Side-chain requirements of a minibinder against tail tubular protein A

The binder covers a helical face of tail tubular protein A from Phyllobacteriaceae, together with a neighbouring strand and several loops. The starting design is a 67-residue minibinder of two helices joined by a loop. No experimental measurements enter this account, and all structures and binding effects are computational predictions.

Target sequence: MTDQLSLYNGALIKLGQPRLGALTDEGKARRALDAEYAKTVKGCLEAAFWNFAMRFVQLEATPSVGSNFGYQYVFDKPDDWLRTAGVTSDDFGRVPLLDYDDRTSRILANISIIYLRYVSNDEDYGLDLGLWPQSFVDYVETCLASATCEEVTGSSDRKDKLEKARDKAKYKASNTDAMNEAVTRYPPPGRLVQSRGSSSRGRPFGLR

Starting binder sequence: SIIDELEKIILELMKLIHEIKETVHDIAQKAGNSKEGRELIENLIRLARNIQEIVDELEEIVDELEQ

Computed backbone of the complex, before any changes:
């Protein structure tokens, strides 16, 4: 049900602007939304630990030649990585690994296999719009409206109101996500979920 | 207005719930395998739920005042 056009039209309603019939429609509003769409969605996914976007994978060390700041092993982050939620030494996710270094594209650690829990922008996770709860949809639409408001409406006053609405939508979405998680426990329950379409260097495990 | 003040309080409480959840993730990473860490997490989750109930009640009051 949720798709990119519906997100644009949700933002346009908040801006008091006419709806689009298609993503190919010409117009200032459509071009502004195009310019802001990808970075807005990425920023929204990075803003909290979303259950619908949470992925858990096994990573194995990659070859390394030289010192890695006192760590023995180097791990490439998955291509779909947005934000690290945790690292464990076991495949059930119950034994936190405390001594690791989380860098821009890599993780450094002293064991040769780690288990990474992270917010994912994979098409089966964070970018599966069908998985988006309505509260997250509202958050994204409000972010899009806020990001494009001055270009589309010229109003700094409307932008200020949208930024307050954005903050409320963020907290509503993240709080709703956690309250709907009946089995949200820390550490997470066992068994890795294998995801399709990942280009990560790590090896996803299969489902249970 | 009283409605404006209530809306500000609601937003701050919603922000606090979010910050509690971020703290729970941090505790889980650092101490989640200890009994003390798990008990702290459970207490923080209960606190967040209690605050959410307060938010829900305040939202109802705002709705009644706007009628």
């Amino acid at each position: 049900m949720t798709d990119q056009l519906s997100l644009y039209n949700g933002a346009l309603i908040k801006l008091g602007q006419p709806r689009l019939g298609a993503l190919t429609d010409e117009g200032k509003a459509r071009r502004a939304l195009d310019a802001e769409y990808a970075k807005t969605v990425k920023g929204c996914l990075e803003a909290a630990f979303w259950n619908f976007a949470m992925r858990f994978v096994q990573l194995e060390a990659t070859p390394s030649v030289g010192s890695n700041f006192g760590y023995q092993y180097v791990f490439d982050k998955p291509d779909d990585w947005l934000r690290t939620a945790g690292v464990t030494s076991d495949d059930f996710g119950r034994v936190p690994l405390l001594d690791y270094d989380d860098r821009t594209s890599r993780i450094l650690a002293n064991i040769s296999i780690i288990y990474l829990r992270y917010v994912s922008n994979d098409e089966d996770y964070g970018l599966d719009l069908g998985l988006w709860p309505q509260s997250f949809v509202d958050y994204v639409e409000t972010c899009l409206a806020s990001a494009t408001c001055e270009e589309v409406t010229g109003s700094s006053d409307r932008k200020d109101k949208l930024e307050k609405a954005r903050d409320k939508a963020k907290y509503k979405a993240s709080n709703t996500d956690a309250m709907n998680e009946a089995v949200t426990r820390y550490p997470p329950p066992g068994r890795l979920v294998q995801s399709r379409g990942s280009s990560s260097r790590g090896r996803p495990f299969g489902l249970r | 207005s009283i409605i404006d003040e209530l809306e500000k309080i609601i937003l701050e409480l919603m922000k606090l719930i979010h910050e509690i959840k971020e703290t729970v993730h941090d505790i889980a990473q650092k101490a989640g395998n200890s009994k003390e860490g798990r008990e702290l997490i459970e207490n923080l989750i209960r606190l967040a739920r209690n605050i959410q109930e307060i938010v829900d009640e305040l939202e109802e009051i705002v709705d009644e005042l706007e009628q």

The binder's first helix runs along the target's helical face from Lys168 past Tyr171 to Ala178, and reaches target Phe49, Arg83 and Tyr186. Its second helix meets target Met179. Each variant is made from, and compared with, the best design so far, called the working design. Mutations always refer to the binder.

Leu11Arg is predicted to weaken binding. Leu11, in the first helix, lies against target Lys168 and Tyr171, whereas the arginine variant cannot be placed reliably on the target. A plausible reading is that leucine suits the aromatic ring and the hydrocarbon stem of the lysine, while arginine brings like charges together. The starting sequence remains the working design.

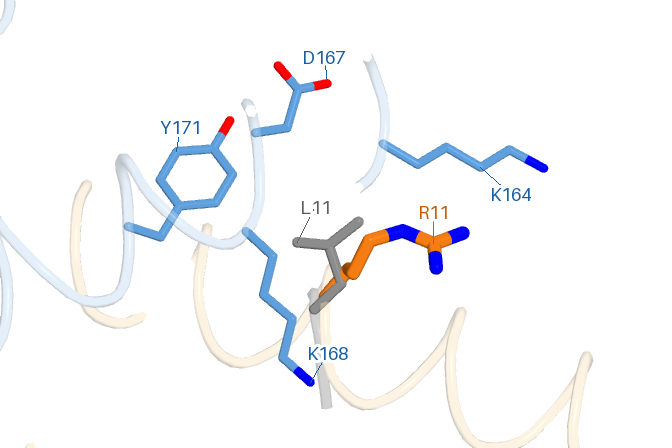
Leu11Arg beside target Lys168 and Tyr171, with the old side chain in gray, the new one in orange and target residues in blue. These views use one predicted model apiece and draw its polar contacts as dashes; the text goes by what most predictions agree on, which may be fewer bonds.

With Glu7Arg + Glu22Val, predicted affinity decreases sharply, and the pair is discarded. These first-helix glutamates form salt bridges, Glu7 with target Lys168 and Glu22 with target Arg83, and Glu22 also rests on target Phe49. Neither replacement can form such a bridge, and no dependable binding arrangement emerges. Arg7 may also repel Lys168, although the two mutations cannot be separated here.

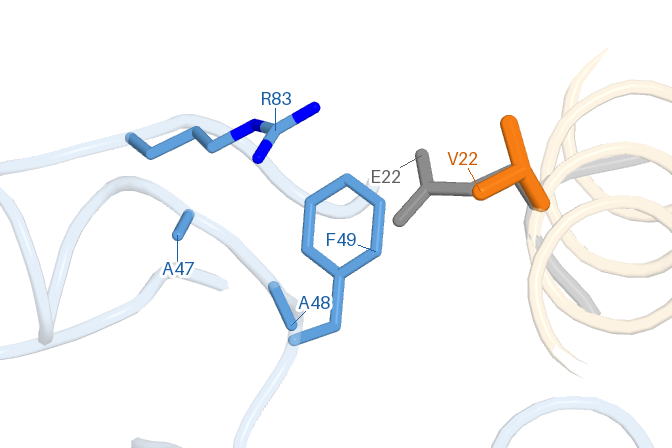
Glu22Val with target Ala47, Ala48, Phe49 and Arg83.

Ala48Val + Arg49Lys leaves predicted affinity essentially unchanged and is not retained. In the second helix, Arg49 leans on target Met179 and Ala48 grazes it, but neither new residue holds a lasting contact. Binder Lys21 and Val24 also lose their packing on target Ala178 and Tyr186, respectively, while binder Asn33 gains a hydrogen bond to the backbone of target Arg94. The lost contacts may be minor, or offset by the new one.

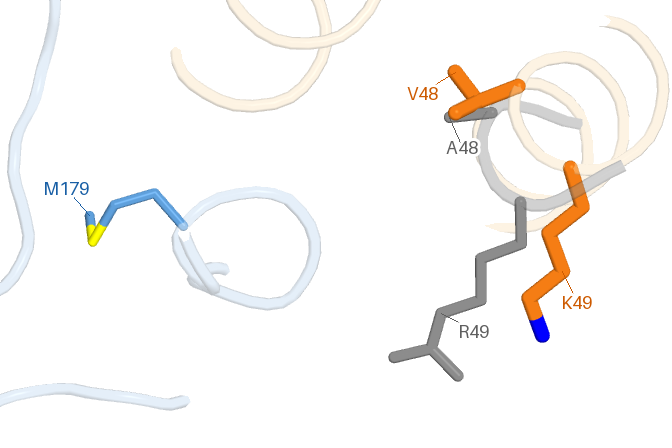
Ala48Val + Arg49Lys near target Met179.

For Glu22Gly, the predicted effect is neutral, and the working design stays as it is. Glycine gives up both the salt bridge to target Arg83 and the packing on Phe49, so these appear dispensable. This turns suspicion for the earlier loss toward Glu7Arg, though a branched valine in the helix could carry its own cost.

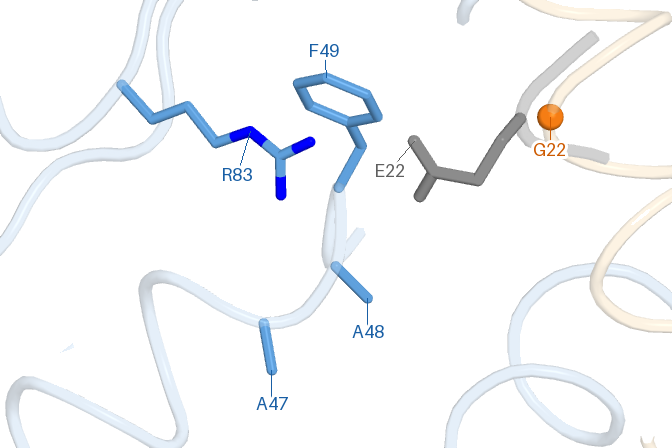
Glu22Gly with target Phe49 and Arg83.

His25Gln is expected to leave affinity about the same and is set aside. His25, in the first helix, touches target Phe49 and Tyr186 and hydrogen-bonds to the tyrosine. Glutamine keeps the Phe49 contact but bonds to the backbone of target Ala85 instead, apparently an even exchange of polar partners.

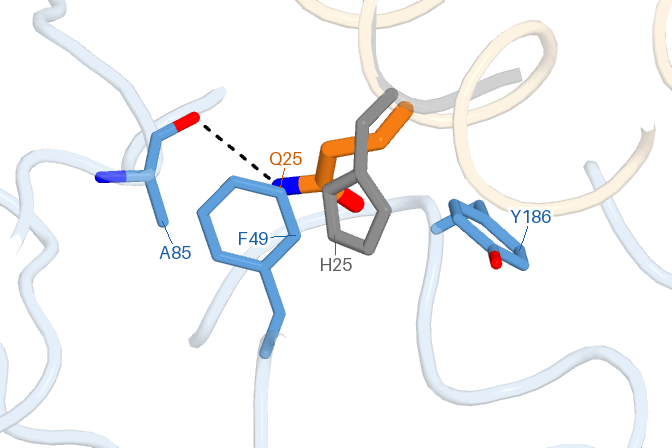
His25Gln among target Phe49, Ala85 and Tyr186.

The predicted effect of Lys15Trp + Gly32Trp is negative, so neither mutation is kept. Lys15 lies against target Tyr171 from the first helix, and Gly32, in the connecting loop, just brushes target Pro96. With both tryptophans present, the binder's placement becomes uncertain. The large rings might crowd the interface or distort the loop, but either site could be responsible.

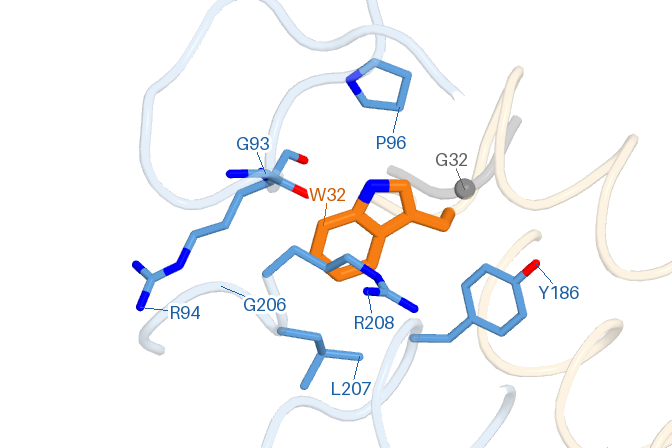
Gly32Trp near target Arg94, Pro96 and Tyr186.

Glu22Gln makes no appreciable difference to predicted affinity and is not adopted. The neutral amide loses the salt bridge and only skims target Phe49 and Arg83. As with glycine, the result suggests that this position needs no negative charge.

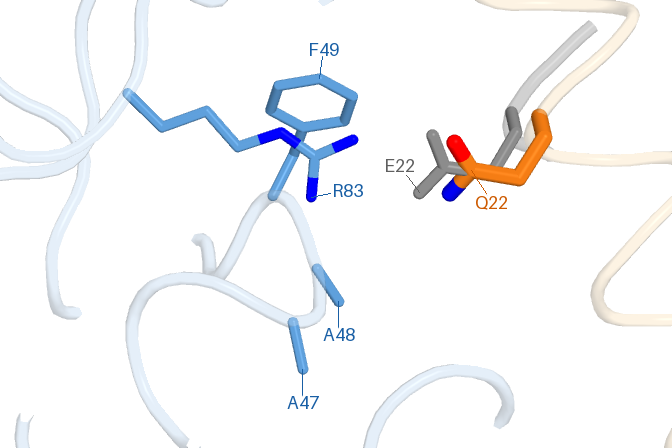
Glu22Gln beside target Phe49 and Arg83.

With Lys21Gln + Lys30Gly, both in the first helix, predicted affinity holds steady, and the working design is unchanged. Gln21 preserves the lysine's packing on target Ala178 but not its hydrogen bond to the backbone of Ser174. Position 30 remains at the fringe of target Leu98. The bridge from binder Glu7 to target Lys168 also disappears, which hints that losing that bridge is less harmful than reversing the charge.

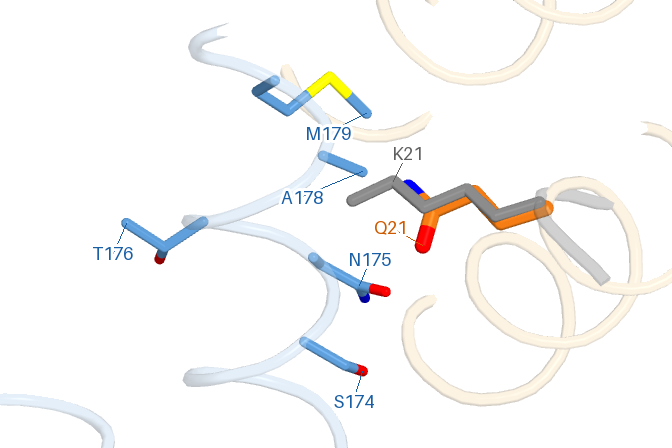
Lys21Gln near target Ser174, Ala178 and Met179.

Met14Gly + Arg49Tyr is expected to reduce affinity and is dropped. Met14 reaches from the first helix across target Lys168, Tyr171 and Lys172, and its backbone hydrogen-bonds to Asn175, while Arg49 contacts target Met179. The variant yields no trustworthy complex. Glycine removes a broad nonpolar contact and tends to destabilize helices, making it a likely cause, but the tyrosine may contribute.

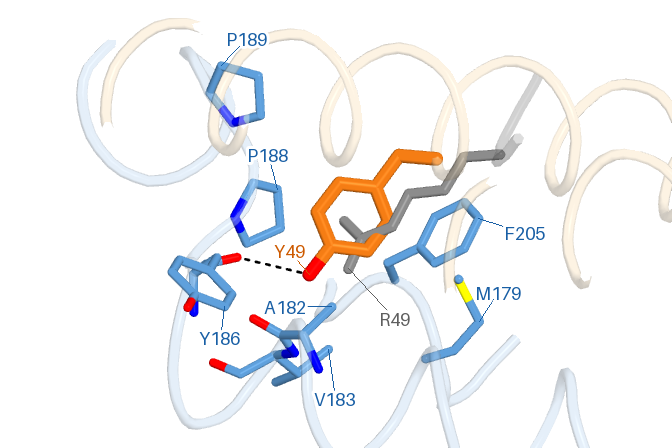
Arg49Tyr near target Met179, Ala182 and Tyr186.

His18Asn is predicted neither to strengthen nor to weaken binding, and it is not carried forward. Asparagine reproduces both contacts of this first-helix histidine, resting on target Tyr171 and hydrogen-bonding to Ser174. The bridge from binder Glu22 to target Arg83 is lost without evident cost, consistent with its apparent dispensability.

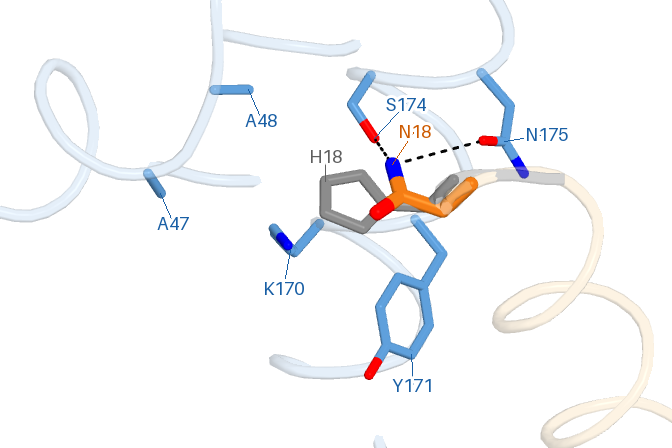
His18Asn beside target Tyr171 and Ser174.

Gly32Ala has a negligible predicted effect and is also left out. Like glycine, alanine makes only glancing contact with target Pro96. The loop thus seems to accept a methyl group, which says little about its tolerance for tryptophan.

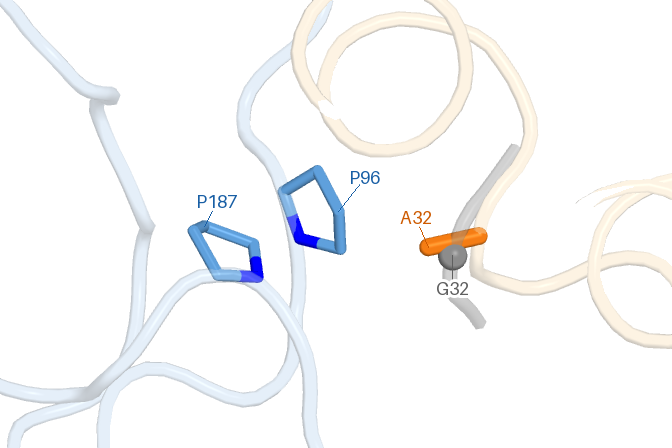
Gly32Ala near target Pro96 and Pro187.

Predicted affinity is little changed by Ala28Glu, so alanine stays. Ala28, late in the first helix, only grazes target Pro96 and Tyr186. Glutamate forms a salt bridge with target Arg185 and both packs against and hydrogen-bonds to Tyr186. Binder Ile45 gains contact with target Ala182, while binder Val24 leaves Tyr186. The added contacts do not account for the flat result, although the cost of stripping water from charged groups may offset them.

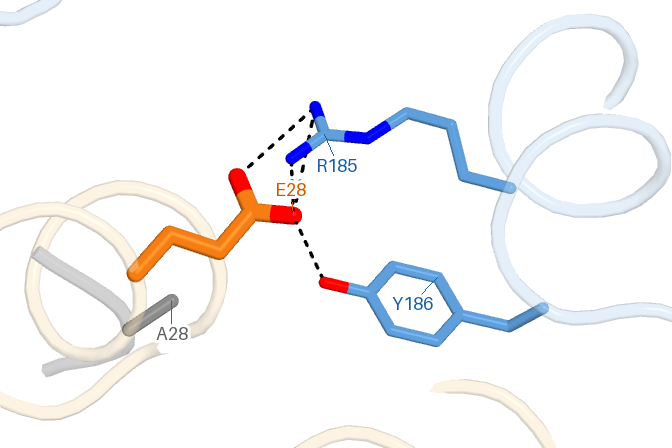
Ala28Glu with target Arg185 and Tyr186.

His18Phe is predicted to strengthen binding greatly and becomes the working design. Histidine touches target Tyr171 and hydrogen-bonds to Ser174. Phenylalanine forfeits that bond but packs against Lys170, Tyr171 and Ser174 together. Since polar asparagine only matches histidine, this patch seems to reward a larger, nonpolar ring that covers the tyrosine and the lysine's stem more than it rewards a side-chain hydrogen bond.

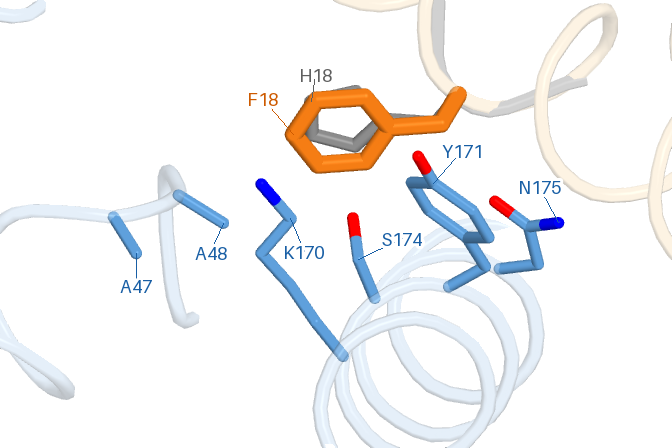
His18Phe against target Lys170, Tyr171 and Ser174.

With Lys21Phe + Arg38Gln, predicted affinity increases substantially, and both mutations join His18Phe in the working design. Lys21 at this stage touches only target Ala178, whereas Phe21 spans Ala178 and Met179. In the second helix, Arg38 is marginally in contact with target Arg94, Gln38 has no persistent partner, and Ile45 now settles on target Ala182. Covering two hydrophobic residues with an aromatic ring is the more evident explanation, but removing a positive charge near Arg94 could also help.

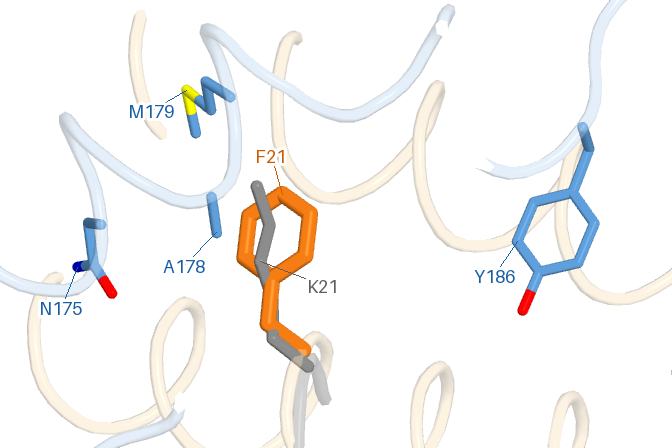
Lys21Phe against target Ala178 and Met179.

For Phe21Ala + Gln52Met, the predicted effect is strongly negative, and the pair is rejected. Ala21 no longer holds target Ala178 or Met179. In the second helix, Met52 keeps the glutamine's contact with Met179 and adds target Asn175, yet the binder shifts on the surface and its Ile45 leaves target Ala182. The result fits a need for nonpolar bulk at position 21, though Gln52Met may share the responsibility.

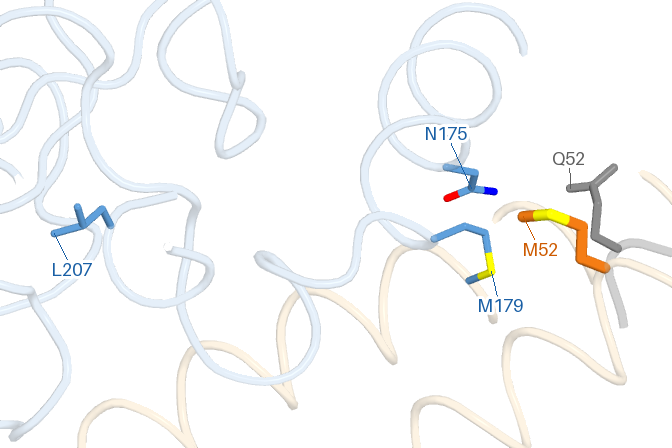
Gln52Met beside target Asn175 and Met179.

The best design overall carries His18Phe + Lys21Phe + Arg38Gln. Its interface is modelled with confidence, and its predicted affinity is far above that of the starting design.

Final binder sequence: SIIDELEKIILELMKLIFEIFETVHDIAQKAGNSKEGQELIENLIRLARNIQEIVDELEEIVDELEQ

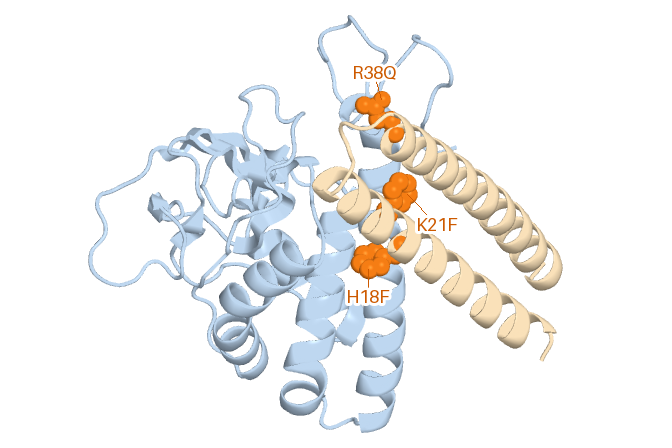
The final complex, with the target in pale blue, the binder in pale orange and the side chains that differ from the start as orange spheres.

The predictions favor a largely nonpolar stripe on the binder's first helix, laid along the target from Lys168 to Met179. Leu11 and Met14 cover target Lys168 and Tyr171, Phe18 covers Tyr171 and Ser174, and Phe21 covers Ala178 and Met179. The case for an aromatic ring is clearest at position 18, since the evidence at positions 14 and 21 comes from paired mutations. In the second helix, Ile41, Ile45 and Gln52 extend the modelled interface over target Tyr186, Ala182 and Met179, respectively, and binder Glu7 and Glu59 complement the charge of target Lys168.

The predictions disfavor arginine at binder position 11 and, less certainly, a positive charge at 7, small residues at 14 or 21, and tryptophans at both 15 and 32. Positions 22, 25 and 28 tolerate some changes in polar contacts without predicted benefit. This target appears to reward well-fitted hydrophobic coverage of its helical face more than additional salt bridges or hydrogen bonds at the rim.